Student: The target is the protein component of ribonuclease P from a Clostridiales bacterium: MLKTTQTLRWNYEFSRVYKRGKFATGRYLSVHCFKRSPSLKHNQTRIPIDIVRVGFTNGHGRRTAVARNRAKRLLRAAFSVYEPSVKKGYDIVFLMKATVDLPTYQEVEKELGRHLSKLDLLIDGE

The starting nanobody, numbered sequentially like the target, is: QVQLQESGGGSVQAGGSLRLSCVASGSTSGITRMDWYRQAPGKQRELVAGIIGLYFTKYGDFVKGRFTISRDNAKNTVYLQMDSLKPEDTAVYYCAAAGYSSRRGRKNYWGHGTQVTVSS

A model of the two together, with the target as the first chain:
Amino acid sequence: MLKTTQTLRWNYEFSRVYKRGKFATGRYLSVHCFKRSPSLKHNQTRIPIDIVRVGFTNGHGRRTAVARNRAKRLLRAAFSVYEPSVKKGYDIVFLMKATVDLPTYQEVEKELGRHLSKLDLLIDGE
Amino acid sequence: QVQLQESGGGSVQAGGSLRLSCVASGSTSGITRMDWYRQAPGKQRELVAGIIGLYFTKYGDFVKGRFTISRDNAKNTVYLQMDSLKPEDTAVYYCAAAGYSSRRGRKNYWGHGTQVTVSS
Repeated sequence: MLKTTQTLRWNYEFSRVYKRGKFATGRYLSVHCFKRSPSLKHNQTRIPIDIVRVGFTNGHGRRTAVARNRAKRLLRAAFSVYEPSVKKGYDIVFLMKATVDLPTYQEVEKELGRHLSKLDLLIDGE
Repeated sequence: QVQLQESGGGSVQAGGSLRLSCVASGSTSGITRMDWYRQAPGKQRELVAGIIGLYFTKYGDFVKGRFTISRDNAKNTVYLQMDSLKPEDTAVYYCAAAGYSSRRGRKNYWGHGTQVTVSS
């Protein structure tokens, strides 16, 4: 991960993204995002506005640790090609749906990009 | 350091086609995004098409299905296939790339541009 990317650690941070953020969803995965205020803190420490924080998760029903870890690896691999173009100042959760079969890397990369674009999370060249 | 070289520009009549190429050279391993921009005289530069990775593409609204971006990572080359060209497409077309390394952060690179001229 880049110096400007951190991972989400705490359950309440994931809950905040789900409850207060926006989302885009499709056949294989969803993306949830929450725009942080400059005053946001964790344990009285200000969270920098010039970073993006990310979490990779599974939907309910993916039963084995092997399958759950494979889903997270697909999400991380796809995210890595978008990471330099992702806007800072957001908390973002990527969720692989617990459908019957995991999608291919190509399907994940394409759908993840569509969601990031729909949520206006990609730096455009203007 | 990355250098971008465009080719494939030229003159064509309305309704014709051109294929632009952009070859990246140098330290290209950190480049995940490549774009085509255009700028007509007296107008602001605008995004024509972008590709991130191999599979996510985005197009400017004016493209309306007429152009296709693609990428060949083995050749470090991005292509813009332009079909059904209109006089309004006349502009200098620029290749741009964005890369990232843990050492240098995000870095943007620009080509010198290639002229596309579409006559009625």

Tutor: Every structure and outcome here is a prediction of the interface, with no experiment behind it.

Student: What does the replacement F56Y do in the binder's CDR2?

Tutor: It is expected to enhance affinity. Phe56 lies against the target's Tyr82, Gly113, Arg114, Ser117 and Leu122. Tyrosine gives up Gly113 and Arg114 but keeps the rest, and adds a hydrogen bond to Ser117. A ring with a polar tip plausibly suits this greasy patch with a serine at its edge. This mutant becomes the baseline.

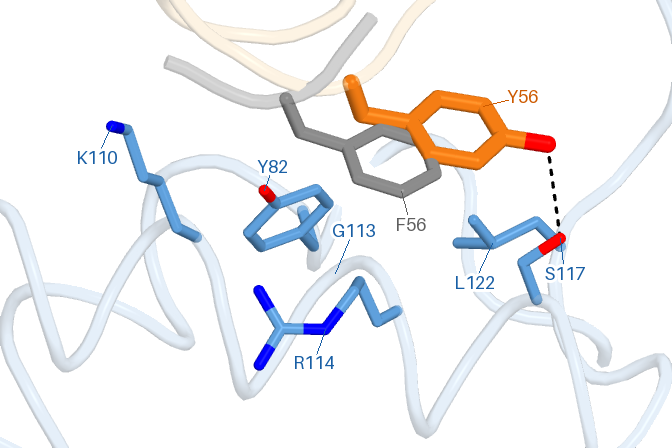
F56Y near the target's Tyr82, Ser117 and Leu122, with the old side chain gray, the new one orange and target residues blue. The close-ups each come from a single predicted structure, whose polar contacts are dashed; only those that persist from model to model count as bonds in the text.

Student: What about R33Q in CDR1 together with Y100W in CDR3?

Tutor: Computed binding goes down. Arg33 hydrogen-bonds to the backbone of the target's Ile123, whereas the shorter, neutral glutamine bonds to Ser85. Tryptophan keeps Tyr100's contacts with the target's Leu2 and Pro84 and also reaches Thr4. Losing the backbone bond may be the cost, but the replacements can't be judged separately. Neither is kept.

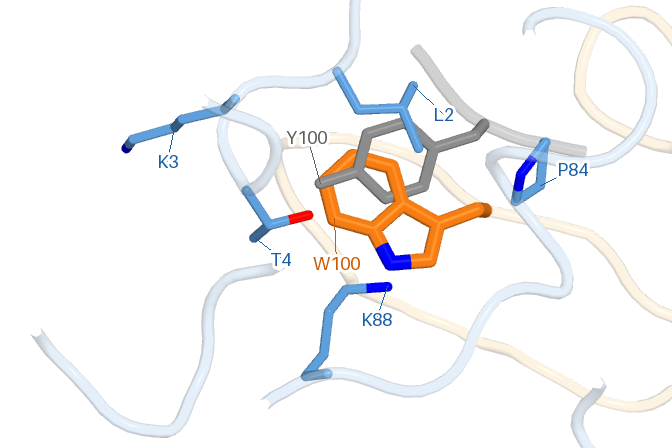
Y100W with the target's Leu2, Thr4 and Pro84.

Student: And I52W, in CDR2?

Tutor: That is expected to reduce affinity. Ile52 nestles against the target's Val81, Tyr82 and Leu122. Tryptophan loses Val81, and the salt bridge from binder Lys58 to target Asp124 also goes. The large ring probably shifts its neighbors, so isoleucine stays.

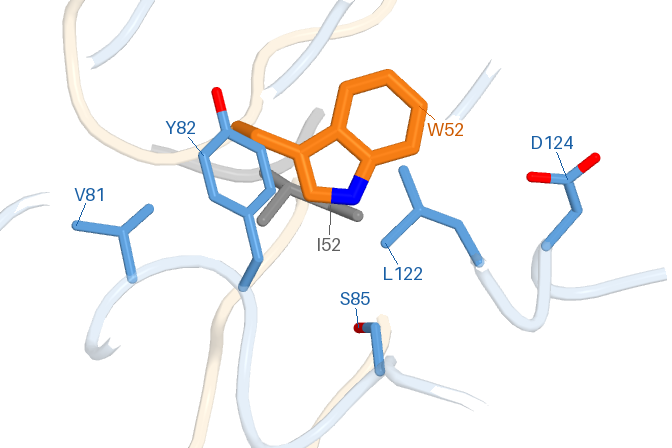
I52W beside the target's Val81, Tyr82 and Leu122.

Student: How does K107L with N108Q fare in CDR3?

Tutor: Computed binding goes up. Lys107 has no lasting contact, while leucine rests against the target's Gly125 and forms a hydrogen bond with it, backbone to backbone. Glutamine drops Asn108's hydrogen bond to the target's Glu126 and finds no stable partner. Holding the target's tail by its backbone may outweigh that loss, though neither replacement can take the credit alone. Both enter the baseline.

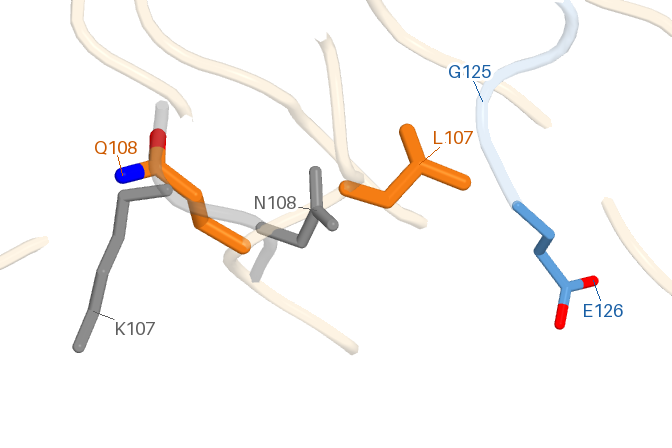
K107L and N108Q near the target's Gly125 and Glu126, with the old binder laid onto the new pose.

Student: What happens with R104Y, in the same loop?

Tutor: Affinity is expected to fall. Arg104 only grazes the target's Pro84 and Ile123, and tyrosine settles against Lys88. Elsewhere, binder Arg33 loses contact with target Asp124, but other contacts form, so the list of contacts doesn't clearly explain the drop. Arginine remains.

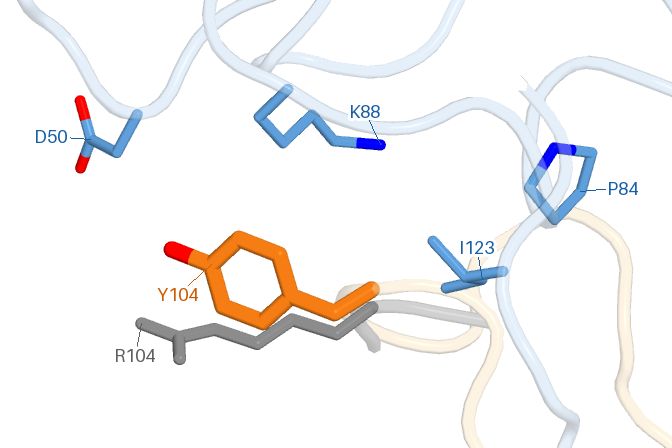
R104Y among the target's Pro84, Lys88 and Ile123.

Student: And if binder position 107 changes again, with L107Y?

Tutor: This mutant lowers computed binding. Tyrosine loses both leucine's packing and its backbone bond with the target's Gly125. The salt bridge between binder Arg45 and target Glu126 disappears too. Even a backbone bond can depend on the side chain, presumably because its shape affects how closely the chains approach. The baseline keeps leucine.

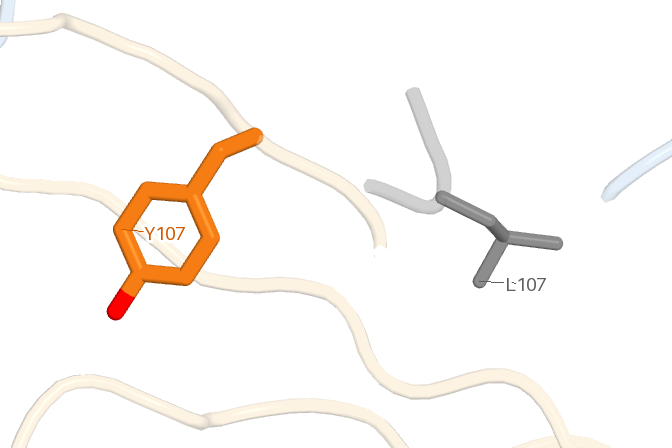
L107Y with the old binder laid onto the new pose and no target residue near enough to be drawn.

Student: What does G53E do in CDR2?

Tutor: It is expected to reduce affinity sharply, and the mutant can't be placed on the target with any confidence. In the baseline, Gly53 just brushes the target's Val81 and Glu109. Glutamate would bring bulk into that space and a negative charge near Glu109, and might disturb the loop's shape. Those are only inferences, and glycine stays.

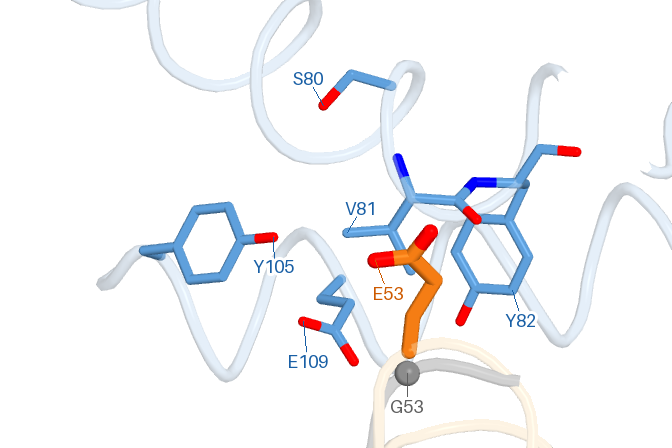
G53E laid onto the earlier design's pose, near the target's Val81, Tyr82 and Glu109.

Student: How about T32Y in CDR1 plus R104N in CDR3?

Tutor: Computed binding drops steeply. Thr32 sits against the target's Val81, while tyrosine reaches over to Pro84 and hydrogen-bonds to Ser85. Binder Tyr100 meanwhile loses its hold on the target's Leu2 and Glu83. Asparagine, like Arg104, only skims the target's Pro84 and Ile123. I suspect the new ring crowds Tyr100, but this pair can't establish that. Both are set aside.

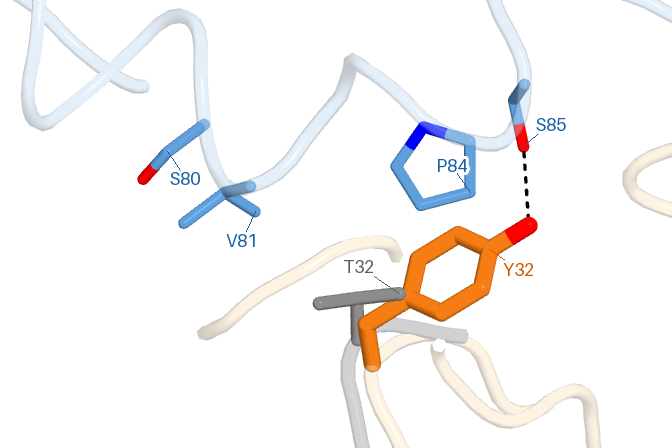
T32Y with the target's Val81, Pro84 and Ser85.

Student: And S29F, also in CDR1?

Tutor: Computed binding is essentially unchanged. Neither serine nor phenylalanine makes a persistent contact with the target, so the added hydrophobic surface seems to have nothing to bury against. The baseline stays as it is.

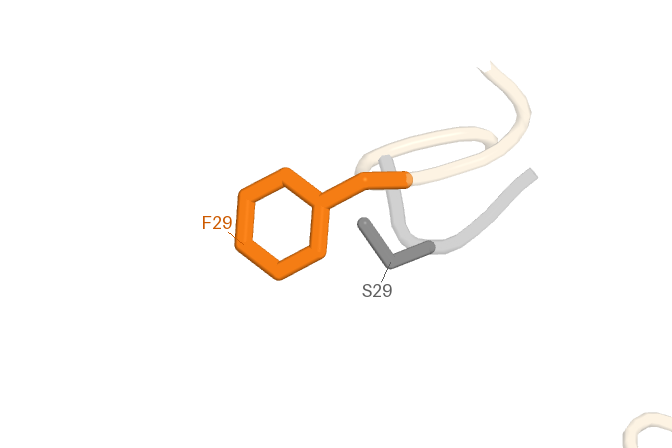
S29F, with no target residue within drawing range.

Student: What comes of L54G in CDR2?

Tutor: An enhancement in affinity is expected. Leu54 hydrogen-bonds to the target's Glu109 through its backbone, and glycine keeps that bond. Binder Tyr100 gains a hydrogen bond to the backbone of target Ser80, although binder Arg33 lets go of Ser85 and Asp124. The leucine side chain appears dispensable, and glycine's flexibility may let the loop settle better. It joins the baseline.

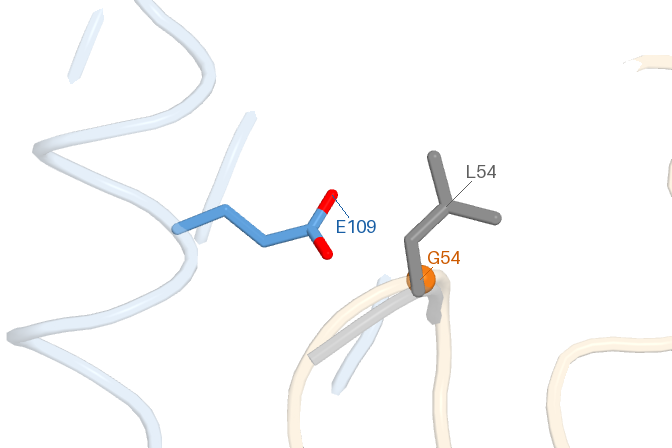
L54G next to the target's Glu109.

Student: What does T32Y do alone on this baseline?

Tutor: Computed binding goes down by a large margin. Tyrosine again trades the target's Val81 for Pro84 and Ser85, while binder Tyr100 loses its bond to Ser80 and its contacts with Glu83. So this replacement is harmful without R104N, probably because its new contacts come at Tyr100's expense. Threonine is retained.

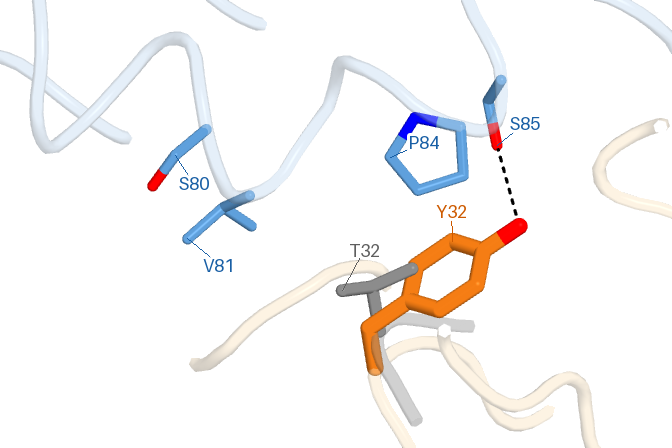
T32Y near the target's Ser80, Val81, Pro84 and Ser85.

Student: And I52W, now that the binder has Gly54?

Tutor: It is still expected to reduce affinity. Ile52 here touches the target's Val81 and Tyr82, and tryptophan keeps only Tyr82. Binder Arg33 loses its bond to target Ile123, and binder Tyr56 slips off Ser117. Some contacts appear elsewhere, but the ring again seems a poor fit, and it isn't kept.

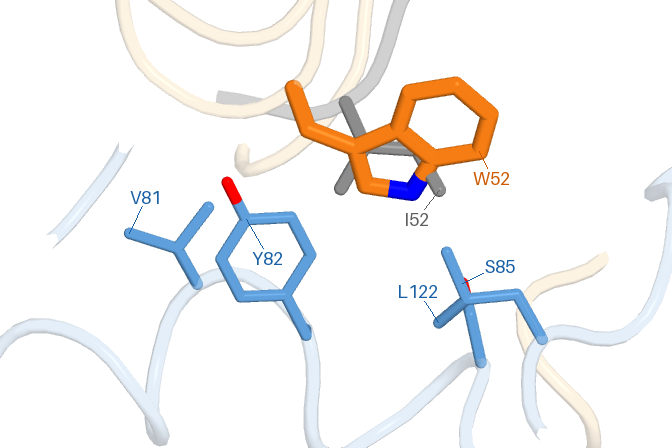
I52W with the target's Val81, Tyr82 and Leu122.

Student: What about T32K in CDR1?

Tutor: Expected affinity falls a long way. Lysine touches the target's Val81 just as threonine does, yet binder Tyr100 loses its Ser80 bond and its packing against Glu83, and binder Leu107 loses its backbone bond with Gly125. Both lysine and tyrosine unsettle Tyr100, which suggests that position 32 has little spare room. Threonine stays.

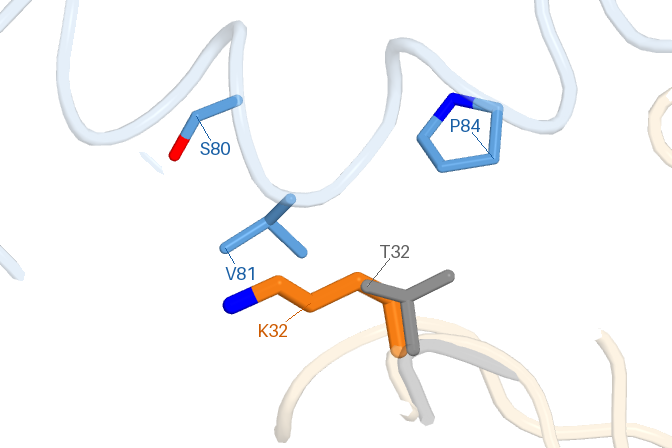
T32K beside the target's Ser80, Val81 and Pro84.

Student: How does I52V turn out in CDR2?

Tutor: Computed binding goes down markedly. Valine keeps isoleucine's contacts with the target's Val81 and Tyr82, so those don't explain it. The losses are elsewhere: binder Arg33, Arg45 and Tyr100 give up their bonds to the target's Ile123, Glu126 and Ser80, respectively. Since larger and smaller side chains both fare worse, isoleucine may fill this space just enough to seat the binder, and it remains.

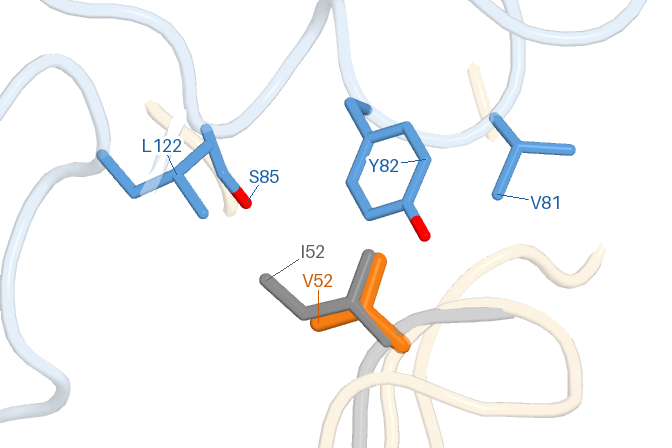
I52V near the target's Val81, Tyr82 and Leu122.

Student: And R33K in CDR1?

Tutor: A reduction in affinity is expected. Lysine keeps the charge but loses the hydrogen bond to the backbone of the target's Ile123, coming only into faint contact with Ser85 and Gly125. Binder Tyr37 and Arg45 also release target Glu126. Glutamine missed the same Ile123 bond, so arginine's reach and broad hydrogen-bonding head probably matter beyond its charge. Arginine is kept.

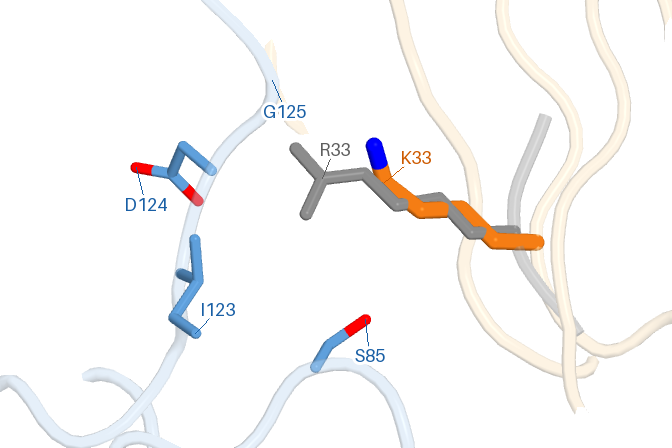
R33K with the target's Ser85, Ile123, Asp124 and Gly125.

Student: Which design comes out best overall?

Tutor: The baseline carrying L54G, F56Y, K107L and N108Q. Its interface is confidently predicted, and its computed binding is far above the starting design's.

Its sequence is: QVQLQESGGGSVQAGGSLRLSCVASGSTSGITRMDWYRQAPGKQRELVAGIIGGYYTKYGDFVKGRFTISRDNAKNTVYLQMDSLKPEDTAVYYCAAAGYSSRRGRLQYWGHGTQVTVSS

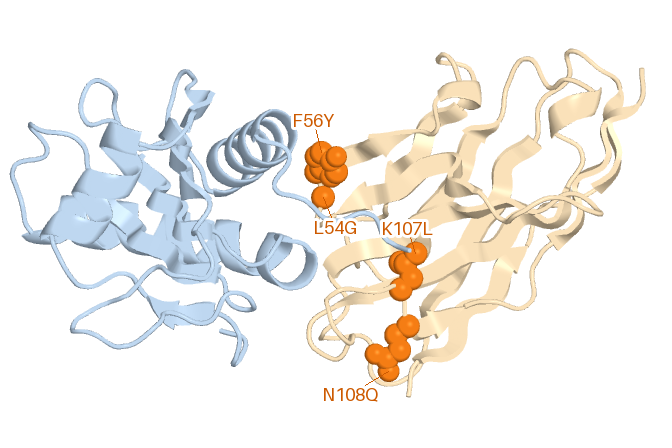
The whole final complex, with the target pale blue, the binder pale orange and side chains that differ from the start as orange spheres.

Student: So what does this target want from a binder?

Tutor: The predictions favor a close fit against the target's helical stretch from Ser80 to Pro84. That means a small threonine at binder position 32, isoleucine at 52, and Tyr100 left free to cover Leu2 and Pro84 while hydrogen-bonding to Ser80 and Glu83.

Along the neighboring helix, they favor glycines at binder positions 53 and 54, with the backbone of 54 bonding to the target's Glu109. Binder Tyr55 lies across Gln106, Glu109 and Lys110, and tyrosine is preferred to phenylalanine at 56, against Tyr82, Ser117 and Leu122.

The target's acidic tail is held by binder Arg33 at the Ile123 backbone and Leu107 at Gly125. Salt bridges run from binder Lys58 to Asp124 and from binder Arg45 to Glu126, which the framework's Tyr37 and Trp110 also touch, though none of these positions is varied here.

The predictions disfavor long or bulky side chains at binder position 32, a larger or smaller one at 52, glutamate at 53, lysine at 33, and tyrosine at 104 or 107. They give little reward for a new contact that displaces established ones nearby.